Target, a (2Fe-2S) ferredoxin domain-containing protein from Archangiaceae: MSDARPVRPPWKSGFVLVCKKCSGNKNLDLRKWLERRLEAEGHDDEVKVLKVSCMDICPKGRVMAVVPPGPEGSPGGCYAVDPLHEREDFYRRVLKLLPEDHPKTH

Starting nanobody, numbered sequentially along the chain: QVKLEESGGGLVQAGGSLRLSCAASGSIDSIELIGWFRQAPGKEREFVADIIWSDGSTYYADSVKGRFTIYRDNYKNTVYLQMNSLKPEDTAVYYCNALDSETEGTYWGQGTQVTVSS

Here is the predicted structure of the unmutated complex.
Amino acid sequence: MSDARPVRPPWKSGFVLVCKKCSGNKNLDLRKWLERRLEAEGHDDEVKVLKVSCMDICPKGRVMAVVPPGPEGSPGGCYAVDPLHEREDFYRRVLKLLPEDHPKTH
Amino acid sequence: QVKLEESGGGLVQAGGSLRLSCAASGSIDSIELIGWFRQAPGKEREFVADIIWSDGSTYYADSVKGRFTIYRDNYKNTVYLQMNSLKPEDTAVYYCNALDSETEGTYWGQGTQVTVSS
């Protein structure tokens, strides 16, 4: 008899799911943009951006994304993100996956 | 392949101004966005500003709003960062970065040093 074997995830703090098929990605590739921003600011080992296929919900000009609940009760959610106008506010929401006890500046 | 070359860095007194340039060359037709990041000694690299290639819209980090302006030349593949009212806290190596629709990665320049003396 065998059970599922636990493995260590490739992220320390969380993940974000981003739909690869939503038409909003033609305006700006949200997954690539998020990965770039996380890496550039030193968070790429804390939070991973994972591609998923869209399941029939692709609001025009937007990209579906899922953020799991964060630490200390930060709620997650399912979001339709406008990559051109809402990417920075969405990034601030993704940063809530990071631990708040560790200051971002030294 | 896209190559980015930064220029325009230097030493300036607090309150002064500099203009950085980021010249893009190579396979530039699929650039979606060009932006600036900076990294001060002992700190993580941080976002400064970016500009969307298709519509020219811009976004700024809160720490530079009202002091820095990002823009592009319509006839050149060059993005500029005009930096006014410089503070010692702006001292960093400034990096240009391009997001490209046809490749998985992004493109980084080699960086240009900006030093603001008090």
């Amino acid at each position: 008899m065998s059970d599922a074997r636990p493995v260590r995830p490739p992220w320390k703090s969380g993940f974000v799911l981003v739909c690869k098929k939503c038409s909003g990605n033609k305006n700006l590739d949200l997954r690539k943009w998020l990965e770039r921003r996380l890496e550039a600011e030193g968070h790429d080992d804390e939070v991973k951006v994972l591609k998923v296929s869209c399941m029939d919900i692709c609001p025009k000009g937007r990209v579906m994304a899922v953020v799991p609940p964060g630490p200390e009760g930060s709620p997650g959610g399912c979001y339709a993100v406008d990559p051109l106008h809402e990417r920075e506010d969405f990034y601030r929401r993704v940063l809530k996956l990071l631990p708040e006890d560790h200051p971002k500046t030294h | 392949q896209v190559k980015l070359e930064e220029s325009g860095g230097g030493l300036v007194q607090a309150g002064g101004s500099l203009r950085l340039s980021c010249a893009a060359s190579g396979s530039i037709d699929s650039i979606e966005l060009i932006g600036w990041f900076r990294q001060a000694p002992g700190k993580e690299r941080e976002f400064v500003a970016d500009i969307i290639w298709s519509d020219g819209s811009t976004y700024y980090a809160d720490s530079v709003k009202g002091r820095f302006t990002i823009y592009r030349d319509n006839y050149k593949n060059t993005v500029y960062l005009q930096m006014n009212s410089l503070k010692p806290e702006d001292t960093a190596v400034y990096y240009c970065n391009a997001l490209d629709s046809e490749t998985e990665g992004t493109y980084w320049g080699q960086g240009t040093q900006v030093t603001v003396s008090s």

All structures and binding effects described here are predicted by computation, and none is measured in the laboratory.

## Variant 1

D50→A + N97→D + S101→G is predicted to bind far more weakly than the starting design. In that baseline, D50 in the binder's CDR2 forms a salt bridge with target R87, though it also lies near the like charge of target E88. In CDR3, N97 hydrogen-bonds to target R36, and S101 uses its backbone to bond to target K32. The variant cannot be placed reliably on the target, so its contacts are unknown. Alanine cannot keep the R87 bridge and glycine may loosen the loop, but no mutation can be singled out.

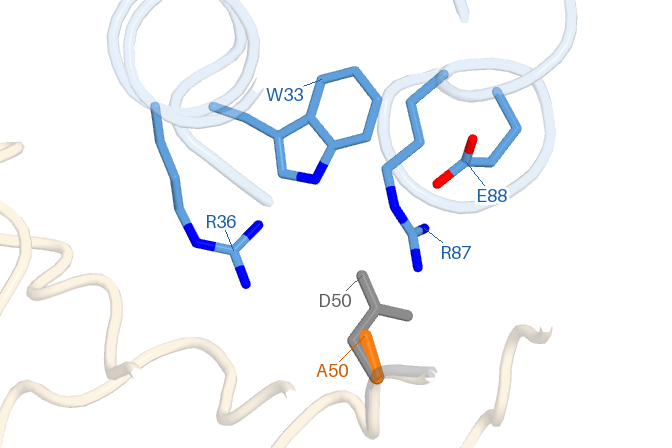
D50→A overlaid on the baseline pose, with the old side chain in gray, the new one in orange and target W33, R36, R87 and E88 in blue. Dashes in these pictures mark polar contacts in a single prediction; the text goes by what most predictions agree on, which may be fewer bonds.

## Variant 2

N97→D + E102→N ranks higher and becomes the baseline. Aspartate is nearly the same size as asparagine, and its charge turns the hydrogen bond to target R36 into a salt bridge. Binder position 102 only grazes target K32 before and after. Elsewhere, binder W108 gains a hydrogen bond to target E39, T106 eases away from target R36, and E104 comes near the like charge of target E35. The new salt bridge is the likeliest source of the gain, though the two mutations are not separated.

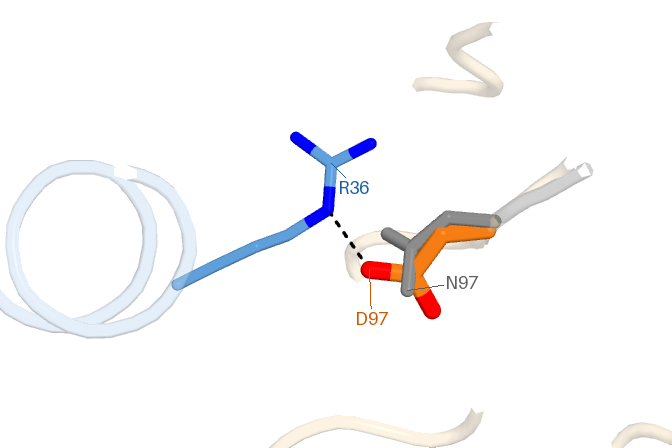
N97→D beside target R36.

## Variant 3

For D97→N + E104→Y + T106→D, the predicted effect is strongly negative, and the baseline stands. These CDR3 mutations remove the binder charges that pair with target R36 and R31, and add an acid at position 106, which brushes both R36 and the acidic E39 of the target. No dependable binding mode emerges. The starting design docks with N97, so that reversion alone seems unlikely to explain the result.

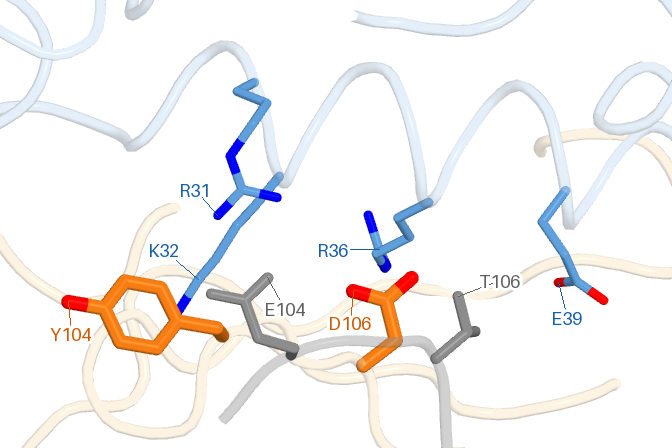
E104→Y and T106→D overlaid on the baseline pose, with target R31, K32, R36 and E39.

## Variant 4

D50→E + T58→I + T106→S is expected to be a stronger binder, and all three mutations carry forward. One methylene longer than aspartate, binder E50 keeps the bridge to target R87, adds one to R36, hydrogen-bonds to W33 and no longer crowds E88. Binder position 58 makes no consistent contact with either side chain, and position 106 stays peripheral.

Binder L33 now also rests against target R36, while binder I52, L99 and W108 give up contacts with target L84, L28 and E39, respectively. The better-placed carboxylate at position 50 probably outweighs those losses.

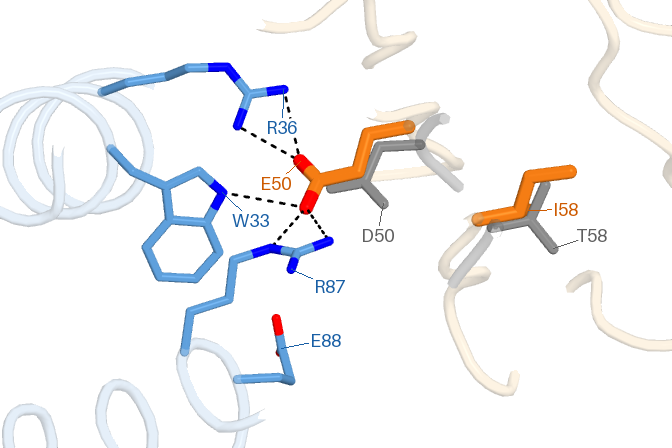
D50→E and T58→I, with target W33, R36, R87 and E88.

## Variant 5

Y59→G + S106→T is predicted to bind more tightly and takes over as the baseline. Binder Y59, in CDR2, lies against target E88, whereas glycine leaves only a faint contact with target R87. Position 106 returns to threonine and still just skims target R36. Binder E32 also loses a hydrogen bond to the backbone of target D29. The contacts do not explain the gain, although removing the ring may let CDR2 settle more comfortably.

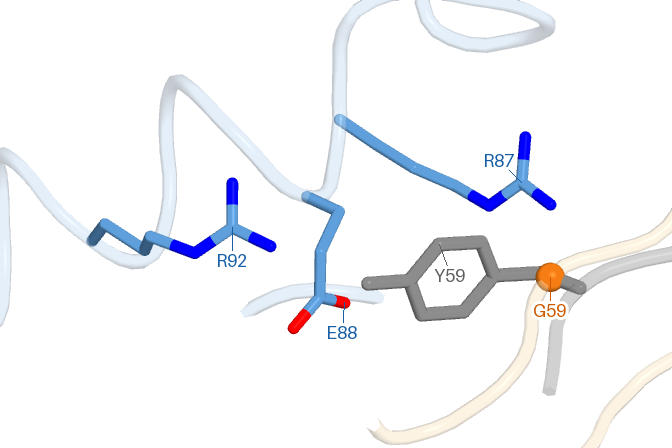
Y59→G near target R87, E88 and R92.

## Variant 6

E50→D + S54→K + T106→H ranks lower and is not kept. Binder D50 still reaches target W33 and R87, but loses the R36 bridge and again sits near E88. K54 gives up the contact that serine makes with target N27.

Binder H106 does engage target R36 and E39, with hydrogen bonds to both, and a few contacts appear elsewhere. However, binder L33, F37 and D97 all lose their packing against R36. The histidine's bonds may be a poor trade for that disturbance.

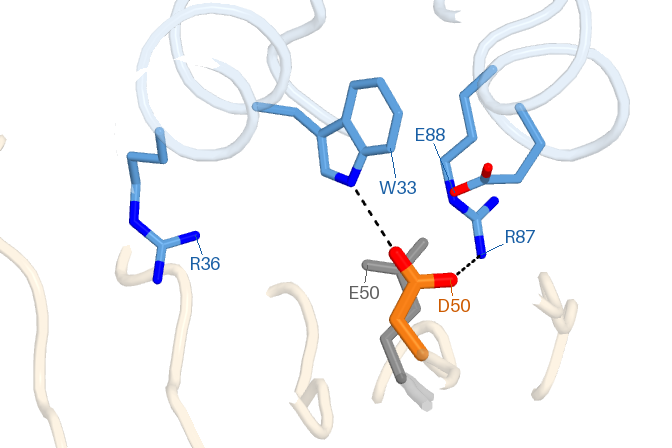
E50→D among target W33, R36, R87 and E88.

## Variant 7

D97→E + E104→D is expected to be a much weaker binder, so the baseline holds. Both charges are conserved, and so are the salt bridges from binder 97 to target R36 and from binder 104 to target R31. D104 even avoids target E35.

The surroundings shift, with binder I52 gaining target L28 and L84, and S54 hydrogen-bonding to target N27. Meanwhile, binder L99 leaves target W33 and binder E32 leaves target L28. These exchanges do not clearly account for so large a drop, but side-chain length may govern how CDR3 sits.

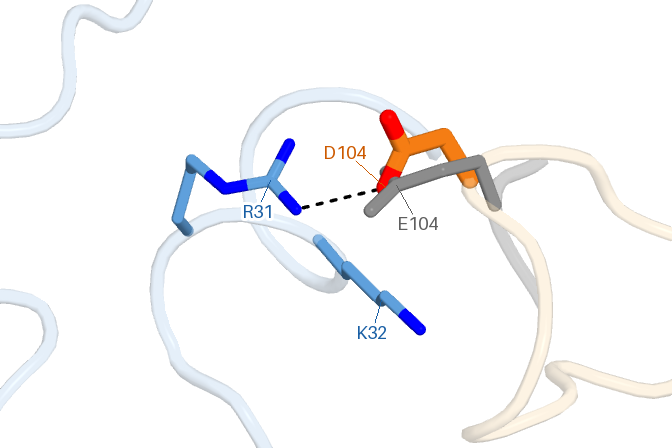
E104→D near target R31 and K32.

## Variant 8

With I52→S + E104→G, the design ranks far lower and is set aside. Binder I52 leans on target R87, while the small serine finds no lasting partner. G104 cannot bridge to target R31 and only grazes K32. Binder L99 also loses target W33, and D100 loses its backbone bond to target K32, suggesting a looser CDR3. New contacts elsewhere, including a salt bridge from binder D62 to target R92, apparently do not compensate.

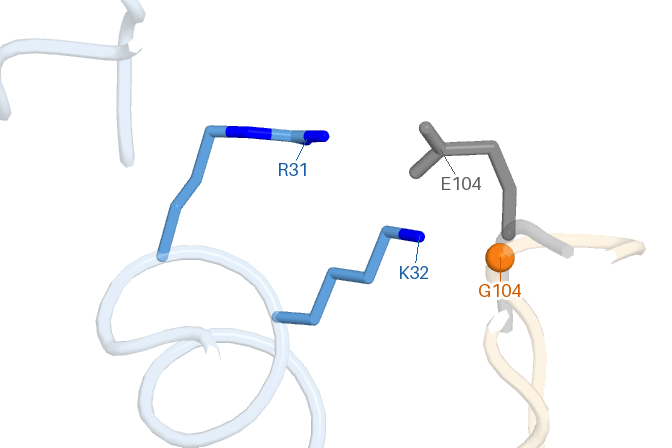
E104→G with target R31 and K32.

## Variant 9

I52→Q + D97→Y is predicted to bind much more weakly, leaving the baseline unchanged. The model finds no convincing placement for this variant. Glutamine makes the binder's contact site for target R87 polar, and tyrosine replaces the compact acid paired with target R36 with a large, neutral ring. Either could be responsible.

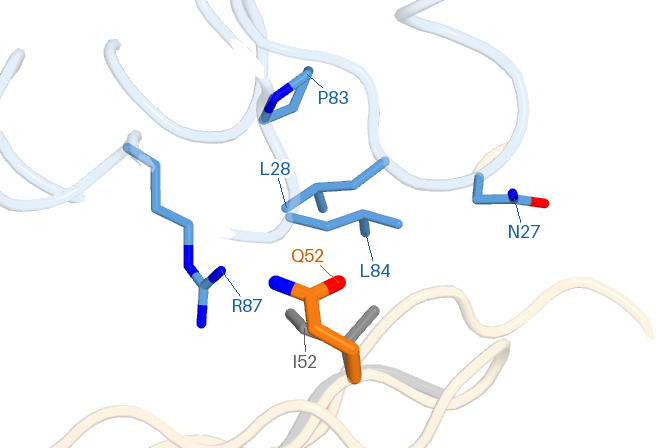
I52→Q overlaid on the baseline pose, with target N27, L28, P83, L84 and R87.

## Variant 10

The predicted effect of E50→D + D97→N + N102→E, which restores three starting residues, is strongly negative, and none is retained. Here binder D50 reaches target W33, R36 and R87, but is once more close to E88. N97 offers R36 a hydrogen bond in place of a salt bridge, and position 102 remains marginal. Binder F47 and I52 gain packing, while E32, L33 and S54 lose some.

Because D50 can reach R36 here, any advantage of glutamate may owe much to avoiding target E88. The result also supports keeping a charge at binder position 97.

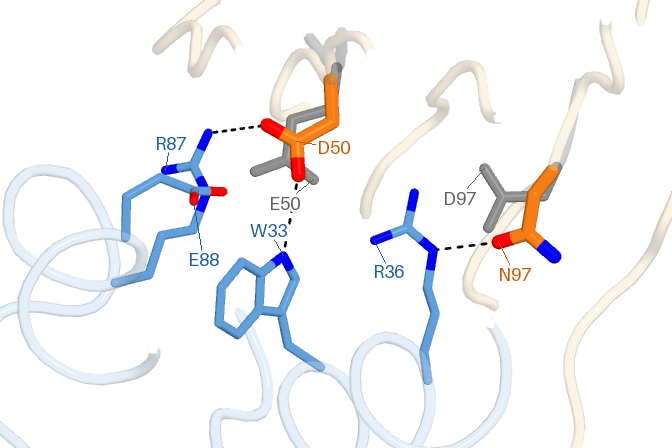
E50→D and D97→N, with target W33, R36, R87 and E88.

## Variant 11

D97→Y + E104→Y ranks far below the baseline and is dropped. The two tyrosines remove the CDR3 charges facing target R36 and R31, and the resulting complex is too uncertain to interpret. Aromatic rings can stack against arginine, but here they seem unable to stand in for the acids.

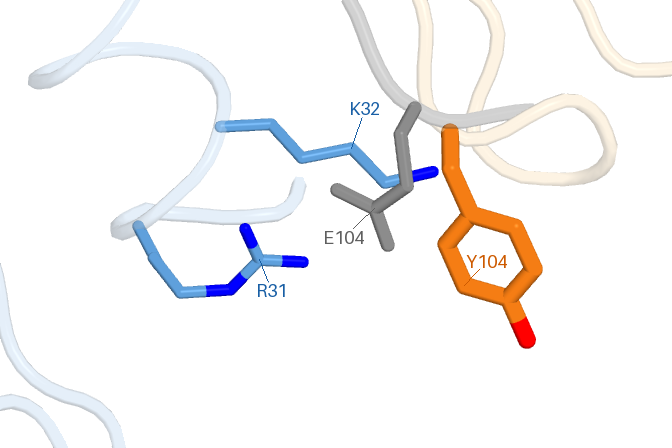
E104→Y overlaid on the baseline pose, with target R31 and K32.

## Variant 12

G35→Y + D55→V is expected to be a far weaker binder and is not adopted. Binder G35, in CDR1, makes only slight contact with target R36. The tyrosine presses against target W33 and R36, but binder L33 and F37 lose their hold on R36, and E32 loses target L28. Binder position 55 stays at the fringe, near target L84. The ring may be taking up space that the arginine needs to nestle against the binder.

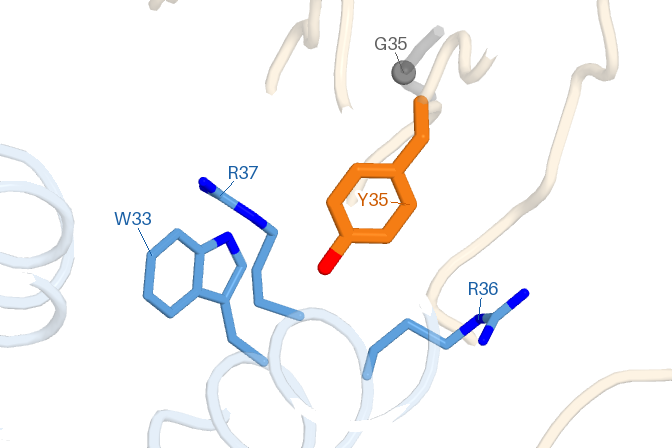
G35→Y beside target W33, R36 and R37.

## Variant 13

For I52→E + S101→E, the predicted effect is large and negative, so the baseline remains. An acid might seem a good match for target R87, but binder E52 forms no bridge to it and lies against the hydrophobic L84 instead. E101 keeps the backbone bond to target K32 without adding a salt bridge, and binder L33 loses target R36. Both new charges may pay a desolvation cost without finding a partner.

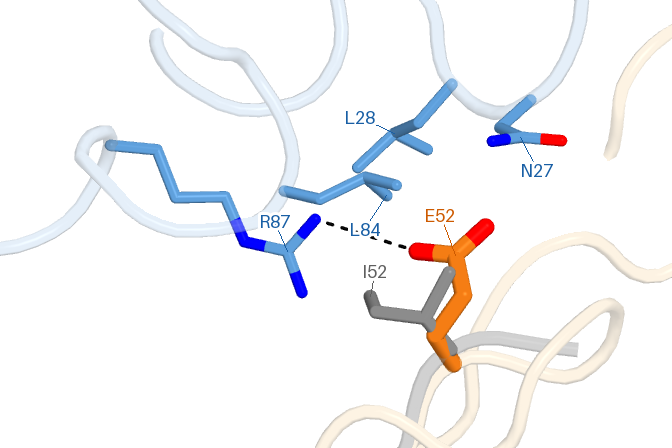
I52→E with target N27, L28, L84 and R87.

## Variant 14

I52→K + D55→W is predicted to bind far more weakly and is discarded. Binder K52 trades target R87 for N27 and L84, while W55 makes no persistent contact. Binder E32 and S57 gain hydrogen bonds, but L33, R45 and S54 lose their packing against target R36, A40 and N27, respectively. Serine, glutamine, glutamate and lysine at position 52 have each appeared in much lower-ranked variants. This suggests a preference for a nonpolar residue, although each came with a second mutation.

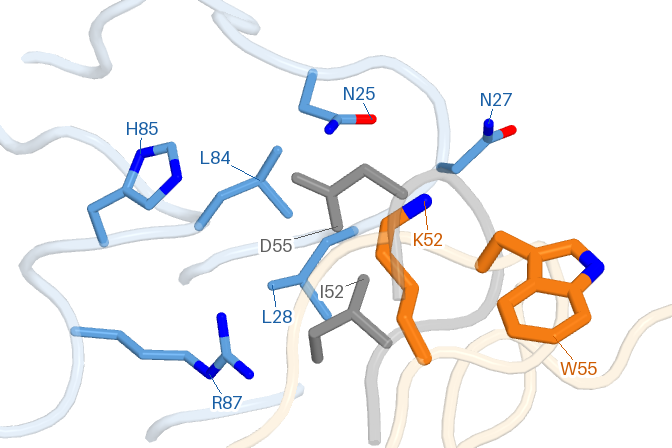
I52→K and D55→W, with target N25, N27, L28, L84, H85 and R87.

## Variant 15

L33→Y + G59→K ranks much lower, and the baseline is kept. Binder L33, in CDR1, fits against target L28 and R36, where a tyrosine may be too bulky. K59 would put a positive charge near target R87. Both explanations are tentative, since the variant has no well-defined position on the target.

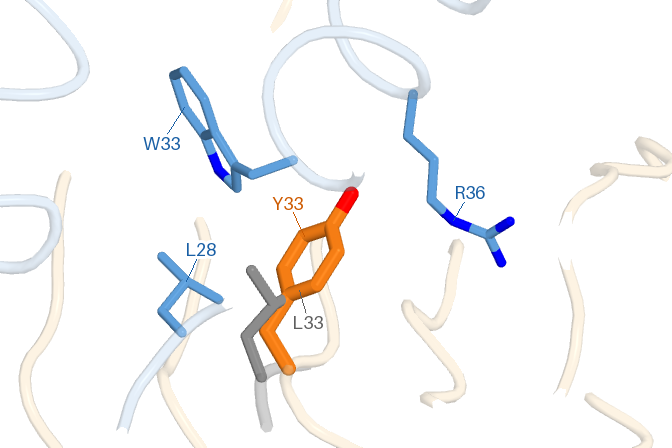
L33→Y with target L28, W33 and R36.

## Variant 16

G35→T + L99→R is expected to be a much weaker binder and goes no further. Binder L99, in CDR3, sits against K32, W33 and R36 of a target helix. Arginine there would place a positive charge between two basic side chains, while threonine at binder 35 adds bulk beside R36. No trustworthy complex is available to tell these effects apart.

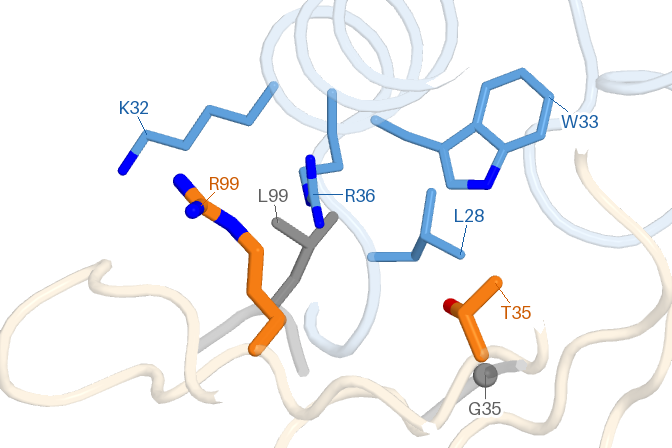
L99→R and G35→T, with target L28, K32, W33 and R36.

## Variant 17

E32→Y + D55→Q ranks about level with the baseline, which stays in place. Binder Y32 rests on target L28 as the glutamate does, and Q55 makes fuller contact with target L84. Binder I52 shifts from target R87 to L28, S57 hydrogen-bonds to R87, and D62 bridges to target R92. Binder L33 and S54 lose target L28 and N27, respectively. The gains and losses appear to cancel, suggesting some tolerance at this edge of the interface.

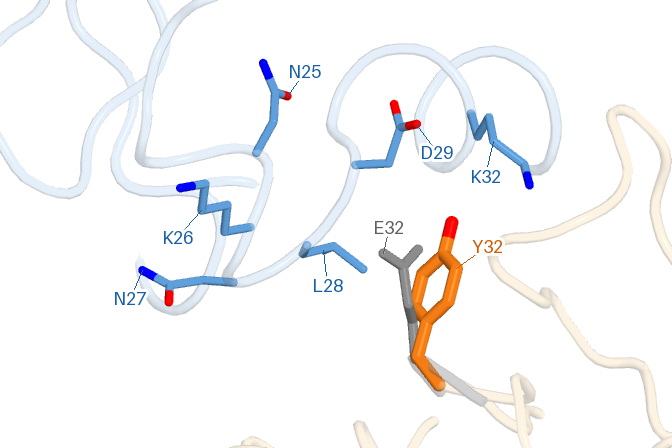
E32→Y with target N25, K26, N27, L28, D29 and K32.

## Variant 18

G35→D + E50→Q is predicted to bind much more weakly and is not carried forward. Glutamine keeps the length of binder E50 but lacks the charge that pairs with target R36 and R87. Aspartate at binder 35 could in principle serve R36, yet the variant does not dock convincingly. Moving the acid does not appear to preserve its role, and position 35 may simply lack room.

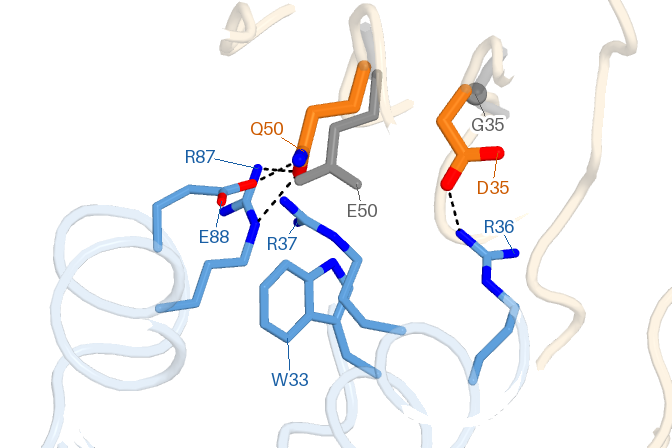
E50→Q and G35→D, with target W33, R36, R37, R87 and E88.

## The best design and what the target favors

Variant 5 is the best overall. It carries D50→E + T58→I + Y59→G + N97→D + E102→N, has a confidently modelled interface and ranks far above the starting design.

Final sequence: QVKLEESGGGLVQAGGSLRLSCAASGSIDSIELIGWFRQAPGKEREFVAEIIWSDGSIGYADSVKGRFTIYRDNYKNTVYLQMNSLKPEDTAVYYCDALDSNTEGTYWGQGTQVTVSS

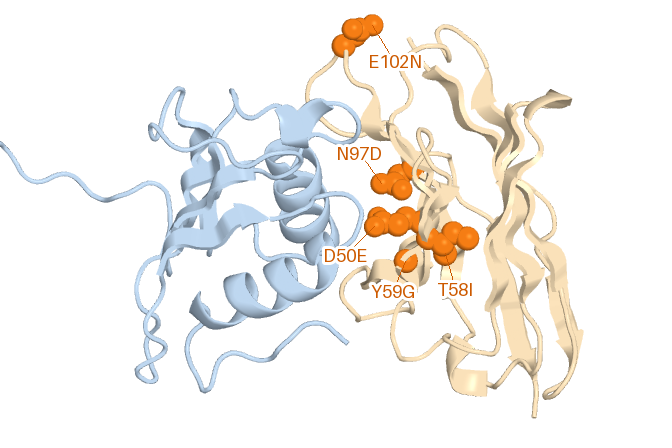
The final complex, with the target in pale blue, the binder in pale orange and the side chains that differ from the start as orange spheres.

The predictions favor well-placed acids facing the target's arginines. Target R36 is central, pairing with binder D97 and E50. E50 also reaches target R87 and W33 while staying clear of E88, and binder E104 pairs with target R31. Length appears to matter along with charge, favoring glutamate at 50 and, as a pair, aspartate at 97 and glutamate at 104.

Around these charges, the favored binder has aliphatic side chains: L33 against target L28 and R36, I52 against R87, and L99 against K32, W33 and R36. Framework residues F37, R45, F47 and W108, never varied here, cover the target stretch from R36 to E41. The CDR3 backbone at 100, 101 and 103 bonds to target K32. Glycine appears to suit binder positions 35 and 59, while 32 and 55 allow some variation.

The predictions argue against neutralizing the key acids, adding a side chain at binder 35, enlarging L33, or putting polar or charged residues at 52 and 99. Extra peripheral contacts offer little when the fit around target R36 is disturbed. Because every variant combines mutations, these preferences for individual positions remain inferences.